# Substitutions in a nanobody directed at Shewanella BamE

The target was the outer membrane protein assembly factor BamE, from Shewanella.

Target sequence: MEGREQAARIGFWGKLQSIALTAVAVMLWFGQWNDTKEAVNSAYESFVAHWTNDIEYKQISHLHVGQTKAYVTSLFGTPHVSKRSSVDTDVYYFYYGHPKYQLTLAIKDERLSGYAIVGLQPDFQAAIPYLNRTLLSDNLASYFLGVDSYFSDANNLEYYAEAHDLGKSVMFYSLILGAVNYGSLGSQDVAVIAQLNAQLDRGVDDIGGALAASRKLEPNYFAVTELAPQVMIEALLTHFEYKTLLKSQ

Starting nanobody, numbered sequentially rather than by an antibody scheme: QVQLVESGGGLVQAGGSLRLSCAVSGRTSLIYTVGWFRQAPGKEREFVAGIRWKNGKTYVADSAKGRFTISRDNAKNSVYLQMDSLKPEDTALYYCAAAVNGVIGDRSRPSNYLYWGQGTQVTVSS

Co-folded model of the target and the binder:
């Protein structure tokens, strides 16, 4: 598709169009190509960053359960952190940091058996696999009507996550959706998760209200796996691990 | 991984008592809840009682309330099911199961438990 030459087609910001076009034409005409080339490249990079996350979404969209370890590592490189699962000792977790998201791969027998994305920014609306929906586009309750399996913590990491079997389309995969706090949730969202966990810790019999409140959170996290959902939940790094091992890169 | 081994099953007369034990080993820090389930021949697996690993809170199914008590020995990493006033309808294969890290869903649902023992038979004669 049209690249940098097409930058002139895109809407220049109207306030500056006359001056910018004139300056570019004059610089090209007088052979100041290096300065013009850098200015065009910088504007393109700013435009891509401003229109946000298409590059990241495309890269993530290449992931599918069942791919080889070799293929997925060719896409994302050497993992920043690797850990062996304590829940399923044949599984290894590969962790990748990025300013906009955190990626986890679950590798079993040289096979991508699961992967997870935590969006780190409020505009990171990655497509959720096997749904015609994105992260952060609505309350969790709008994505699925009911919840049989859910997972939550508020001690080492604040999160709420719920697992769903994908039925006819993907008979062996679970989809997990949730809200995970790697500095990515507001104080009200954290308080909702804390309230659910306080009730669970006390052993309250009727947690329906706190669960319903948790399902009003907008998901910033998804995982897809052929493994037990608990394997992917174990993969979530604690606040301390994320901050120390990935955020600092 | 977590391993669970049940013991203490046997034959007992109605009105009698039994104490089942579940020895828990492996990475016990993963455990959130330990539950007891039972399965009579031709029936679905049924929740009996459960205990939160961290704080010792217990949950007992309505069919067993007042008769069964679940407890934990932290020093031995063992969970016990004390069954009193046993009835013939309590006859079943009893399983110990563990739910791990943040699995809180319906605690009576077997699919929420990742690790299972092989079971111990309890038979209550009339």

All structures and binding outcomes described here were predicted by computation, not measured.

## Round 1: Leu30 to Ser

With Leu30 to Ser, the nanobody was predicted to bind less avidly than the starting design. Leu30, in CDR1, had rested against the target's loop residues Ser86 and Val87, and the serine variant could not be placed reliably on BamE. A small polar side chain was probably a poor replacement for that hydrophobic cover. The starting design remained the running best.

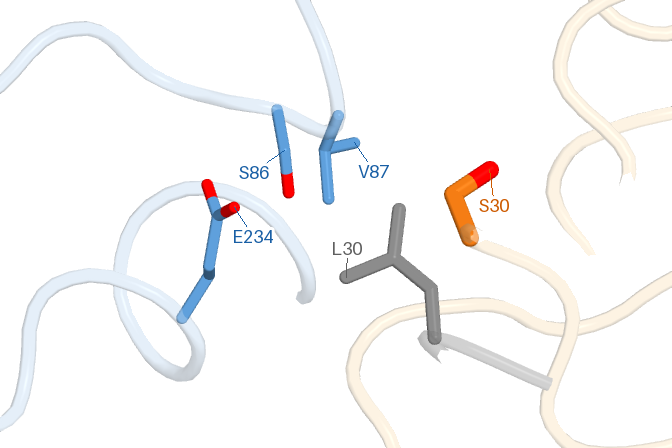
Leu30 to Ser, with the old side chain in gray, the new one in orange, and target residues Ser86, Val87 and Glu234 in blue. In every panel, a dashed line is a polar contact in that particular model; the text counts only contacts that most of the models share.

## Round 2: Arg27 to Phe

The model suggested that Arg27 to Phe left affinity about where it was. Both side chains at this CDR1 position lay against the target's Ser86, which apparently offered an aromatic ring no more than it had offered the arginine. The substitution was not kept.

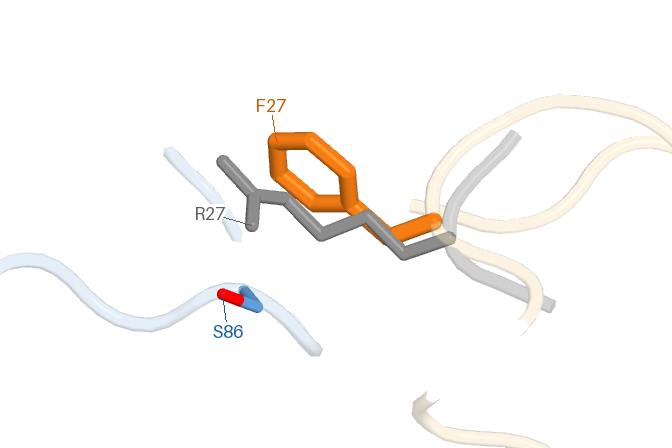
Arg27 to Phe beside the target's Ser86.

## Round 3: Asn55 to Thr, Val100 to Ile and Gly102 to Asn

The binder bearing Asn55 to Thr, Val100 to Ile and Gly102 to Asn was computed to engage BamE about as tightly as the running best. In CDR2, Thr55 only grazed the target's Asp201, as the asparagine had. In CDR3, Ile100 kept valine's contact with target Gln230 and also reached Val87. Gly102 had hardly met target Ser152 and Tyr159, whereas Asn102 lay against Ser152 and hydrogen-bonded to its backbone and to Asp153.

Elsewhere, the backbone of binder Ile104 gained a hydrogen bond to target Tyr150, but Arg52 lost its salt bridge to target Asp201, and Tyr59 left target Gly203. The gains and losses may have cancelled, and the substitutions were dropped.

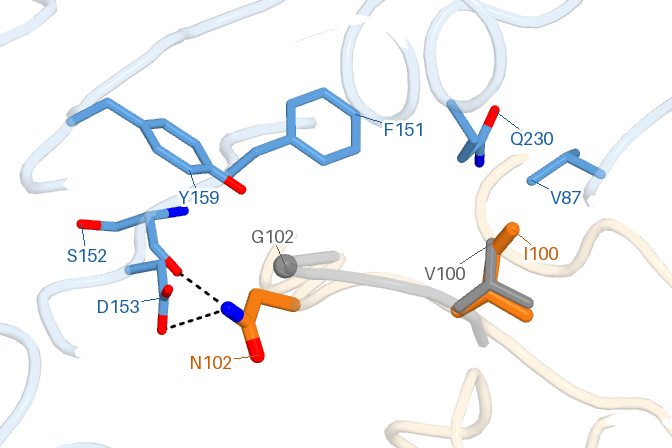
Gly102 to Asn and Val100 to Ile, with target residues Val87, Ser152, Asp153, Tyr159 and Gln230.

## Round 4: Arg52 to Phe, Tyr59 to Met and Tyr115 to Asn

Compared with the running best, the binder carrying Arg52 to Phe, Tyr59 to Met and Tyr115 to Asn showed a loss of predicted affinity. In CDR2, Arg52 had paired with the target's Asp201 and Tyr59 had leaned on its Gly203, while Tyr115 in CDR3 had hydrogen-bonded to the target backbone at Val87. Phenylalanine cannot form a salt bridge, and asparagine lacks tyrosine's reach. However, no dependable binding mode emerged, and I could not assign the loss to one substitution. None was kept.

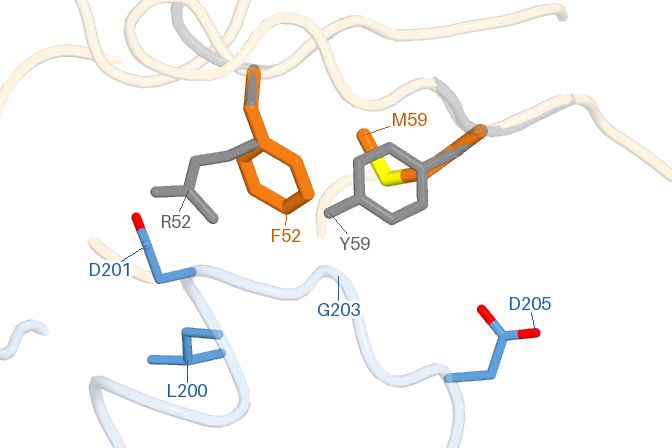
Arg52 to Phe and Tyr59 to Met, laid onto the earlier design's pose near target residues Leu200, Asp201, Gly203 and Asp205.

## Round 5: Arg27 to His and Leu114 to Phe

The calculations indicated that Arg27 to His with Leu114 to Phe favored complex formation. Leu114, in CDR3, had only skimmed the target's Val87, Ala228 and Gln230, while the larger Phe114 settled against these and Val231. His27 gave up arginine's contact with target Ser86 without finding a lasting partner, and binder Tyr59 moved off target Gly203. Better filling of a largely nonpolar patch seemed the likeliest explanation, although the phenylalanine was not tested alone. This variant became the running best.

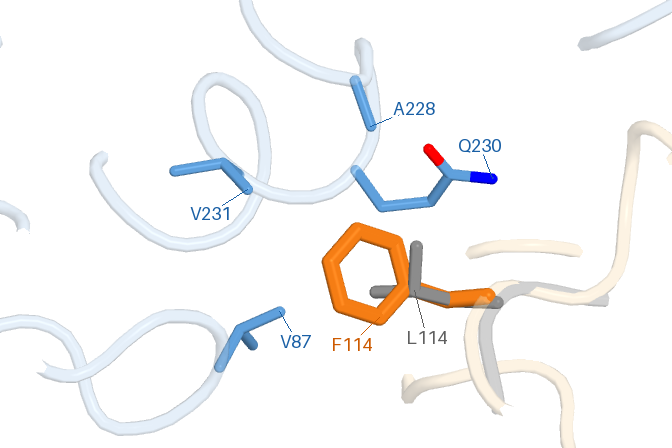
Leu114 to Phe among target residues Val87, Ala228, Gln230 and Val231.

## Round 6: Arg107 to Leu

With Arg107 to Leu, the nanobody was expected to bind far more avidly. Neither side chain at this CDR3 position made a persistent contact with BamE, so direct contacts did not explain the gain. Elsewhere in the binder, Ile104 reached target Leu196 and Arg109 gained a hydrogen bond to the backbone of target Asp148, while Arg52 and Asn55 lost their polar links to target Asp201. The leucine may have acted indirectly, by changing how CDR3 sat. It was carried forward.

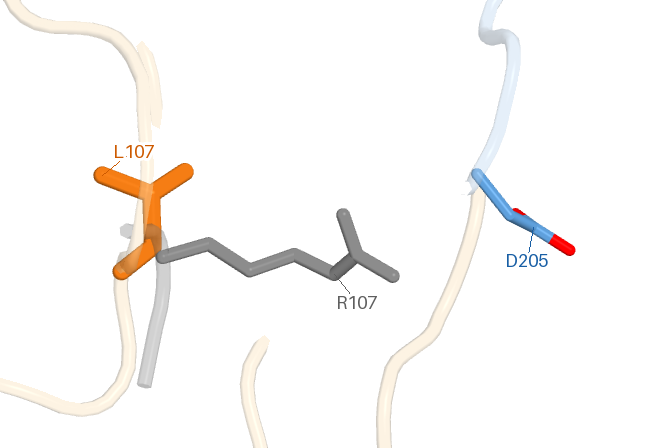
Arg107 to Leu, shown with the target's Asp205.

## Round 7: Arg52 to Asn, Ile104 to Ser and Phe114 to Leu

The model suggested that Arg52 to Asn, Ile104 to Ser and Phe114 to Leu left affinity far lower than before. Ile104, in CDR3, had nestled between the target's strand residues Tyr150, Phe151 and Ser152 and its helical Leu196 and Leu200. Ser104 retained only the backbone hydrogen bond and packing with Tyr150. Leu114 made glancing contacts where phenylalanine had packed, and Asn52 lost arginine's faint touch on target Leu200.

Binder Gly102 also lost its backbone pairing with target Ser152, and new hydrogen bonds from Asn55 to the target's helix did not compensate. I suspected the loss of hydrophobic packing at positions 104 and 114, though their shares could not be separated. The running best stood.

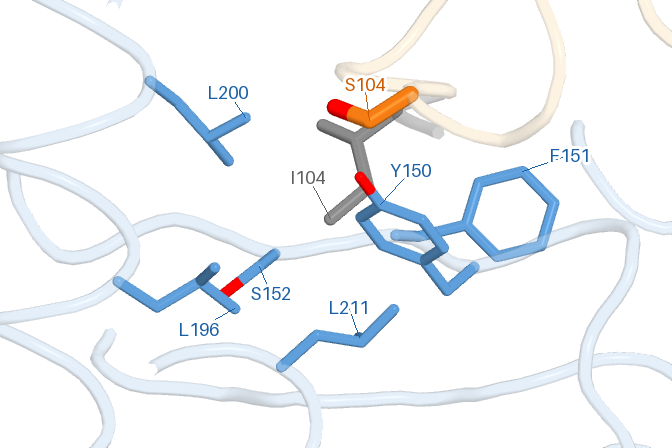
Ile104 to Ser, with target residues Tyr150, Phe151, Ser152, Leu196, Leu200 and Leu211.

## Round 8: Tyr59 to Met

The binder bearing Tyr59 to Met was predicted to engage the target about as tightly as the running best. By this stage Tyr59 had no stable contact with BamE, and methionine made none either, which probably explained the indifference. Tyrosine was retained.

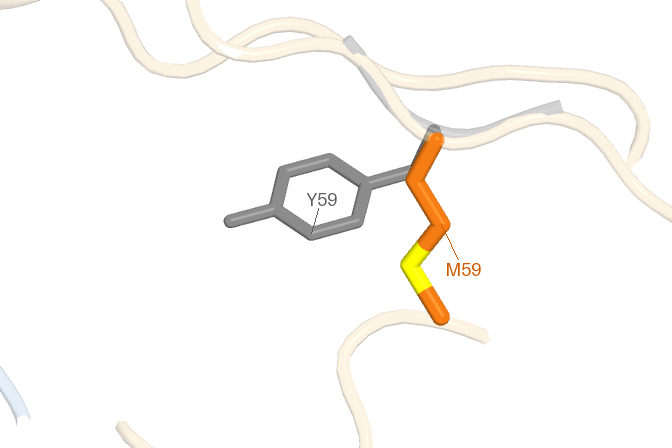
Tyr59 to Met, with no target residue close enough to be drawn.

## Round 9: Gly102 to Ser

Relative to the running best, the binder carrying Gly102 to Ser showed a large loss of computed affinity. Gly102 had formed a backbone-to-backbone hydrogen bond with the target's Ser152. Serine lost that bond and merely brushed target Phe151, Ser152, Asp153 and Tyr159. Its neighbors also shifted: Val103 left target Gln230, and Ile104 left target Ser152 and Leu196, although Asn101 and Asn112 gained hydrogen bonds to target Gln230.

Glycine probably let CDR3 lie close against the strand. Size alone seemed an incomplete explanation, since asparagine had been tolerated in round 3, in a different background and with hydrogen bonds of its own. Glycine stayed.

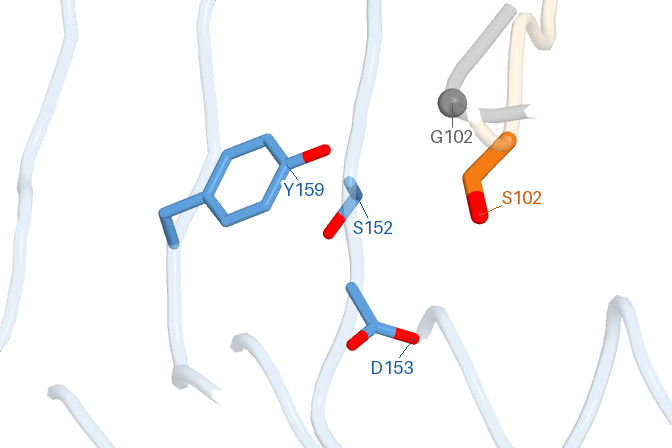
Gly102 to Ser near target residues Ser152, Asp153 and Tyr159.

## Round 10: Leu30 to Ser, Lys57 to Arg and Ile104 to Ser

The calculations indicated that Leu30 to Ser, Lys57 to Arg and Ile104 to Ser strongly disfavored complex formation. The variant had no convincing placement on BamE. Lys57, in CDR2, had hydrogen-bonded to the backbone of target Gly203 and formed a salt bridge with Asp205, and arginine at least preserved the charge. The serines were the likelier culprits, because they removed Leu30 from the target's Ser86 and Val87 and Ile104 from its site between strand and helix, echoing rounds 1 and 7. Nothing was carried forward.

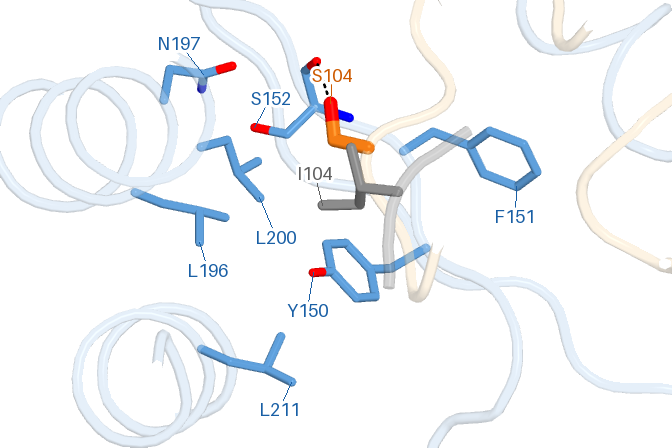
Ile104 to Ser amid the target's Tyr150, Phe151, Ser152, Leu196, Asn197 and Leu200.

## Round 11: Asn101 to Asp, Gly102 to Pro and Tyr115 to Asp

With Asn101 to Asp, Gly102 to Pro and Tyr115 to Asp, the nanobody was predicted to bind far less avidly. The complex was too uncertain to read, but each CDR3 substitution had a plausible cost. Asn101 had sat at the fringe of target Asp153, where another carboxylate could be repelled. Proline restricts the backbone and lacks an amide hydrogen, which could spoil the pairing Gly102 had made with target Ser152. Asp115 removed the ring that had covered target Val87. The running best was unchanged.

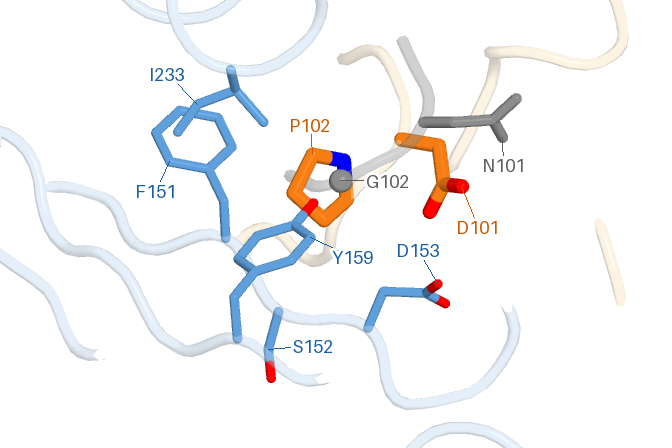
Gly102 to Pro and Asn101 to Asp, with target residues Phe151, Ser152, Asp153, Tyr159 and Ile233.

## Round 12: Lys57 to Ile, Arg109 to Lys and Ser111 to Ile

The model suggested that Lys57 to Ile, Arg109 to Lys and Ser111 to Ile raised affinity. Ile57 rested on target Gly203, giving up lysine's hydrogen bond there and its salt bridge to Asp205. In CDR3, Lys109 scarcely reached target Asp148, with which arginine had made packing, hydrogen-bond and ionic contacts. Ile111 kept serine's backbone hydrogen bond to target Gln230.

Meanwhile, binder Gly105 and Asp106 gained backbone pairing with target Tyr150 and Asp148, respectively, and Arg52 hydrogen-bonded to the backbone of target Leu200. The longer pairing along the strand may have outweighed the lost salt bridges, though no single substitution could be credited. All three entered the running best.

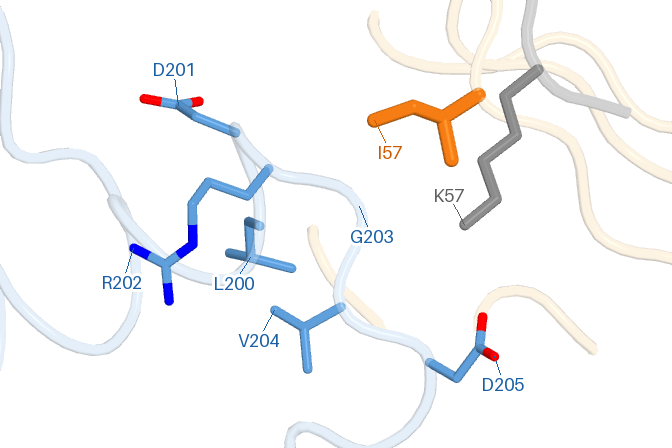
Lys57 to Ile beside the target segment from Leu200 through Asp205.

## Round 13: Tyr32 to Lys, Asn55 to Gln and Tyr115 to Leu

The binder bearing Tyr32 to Lys, Asn55 to Gln and Tyr115 to Leu was computed to engage BamE far less tightly than the running best. No trustworthy arrangement of the complex was found. Tyr32, in CDR1, and Asn55 had made only marginal contacts with target Leu200 and Asp201, respectively. Tyr115 had both covered target Val87 and hydrogen-bonded to its backbone, a bond that a leucine side chain cannot make. Every variant lacking Tyr115 had fared worse, though always alongside other substitutions. This one was set aside.

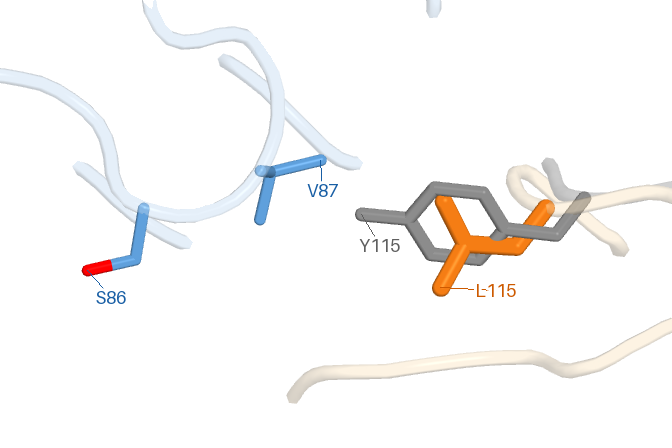
Tyr115 to Leu next to the target's Ser86 and Val87.

## Round 14: Gly105 to Met and Ile111 to Tyr

Against the running best, the binder carrying Gly105 to Met and Ile111 to Tyr showed a large drop in predicted affinity. Both original residues had bonded through their backbones, Gly105 to target Tyr150 and Ile111 to target Gln230, and the variant's position on BamE was left uncertain. Methionine may have crowded the closely paired strand, although the tyrosine could also have contributed. Neither was kept.

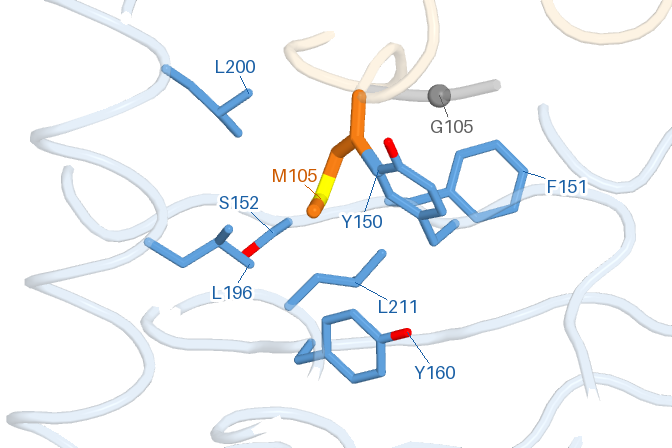
Gly105 to Met, with target residues Tyr150, Phe151, Ser152, Tyr160, Leu196 and Leu200.

## The final design

The best design came from round 12 and was predicted to bind far better than the starting nanobody. It carried Arg27 to His, Lys57 to Ile, Arg107 to Leu, Arg109 to Lys, Ser111 to Ile and Leu114 to Phe.

Final sequence: QVQLVESGGGLVQAGGSLRLSCAVSGHTSLIYTVGWFRQAPGKEREFVAGIRWKNGITYVADSAKGRFTISRDNAKNSVYLQMDSLKPEDTALYYCAAAVNGVIGDLSKPINYFYWGQGTQVTVSS

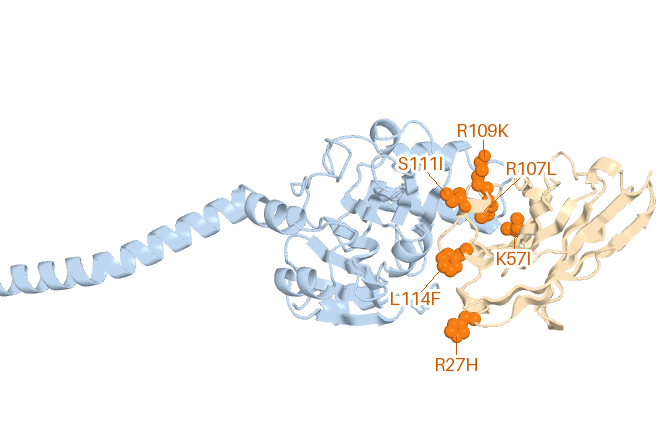
The whole final complex, with BamE in pale blue, the nanobody in pale orange, and side chains that differ from the start as orange spheres.

## What BamE wanted from a binder

The predictions favored a CDR3 whose backbone, at positions 102 and 104 to 106, paired with the target's Ser152, Tyr150 and Asp148. Glycine suited binder positions 102 and 105, and a hydrophobic Ile104 bridged the target's strand and its Leu196 and Leu200. Around target Val87, the preferred binder residues were nonpolar or aromatic: Leu30 by target Ser86, Phe114 reaching target Ala228 and Val231, and Tyr115 supplying both a ring and a hydrogen bond. Leucine was strongly preferred to arginine at position 107, despite having no lasting target contact.

The predictions argued against serine at binder positions 30 and 102 and, from combined substitutions only, against a small polar residue at 104, bulk at 105 or the loss of either ring at 114 and 115. Salt bridges to the target's Asp148, Asp201 and Asp205 appeared expendable where backbone pairing or hydrophobic packing improved.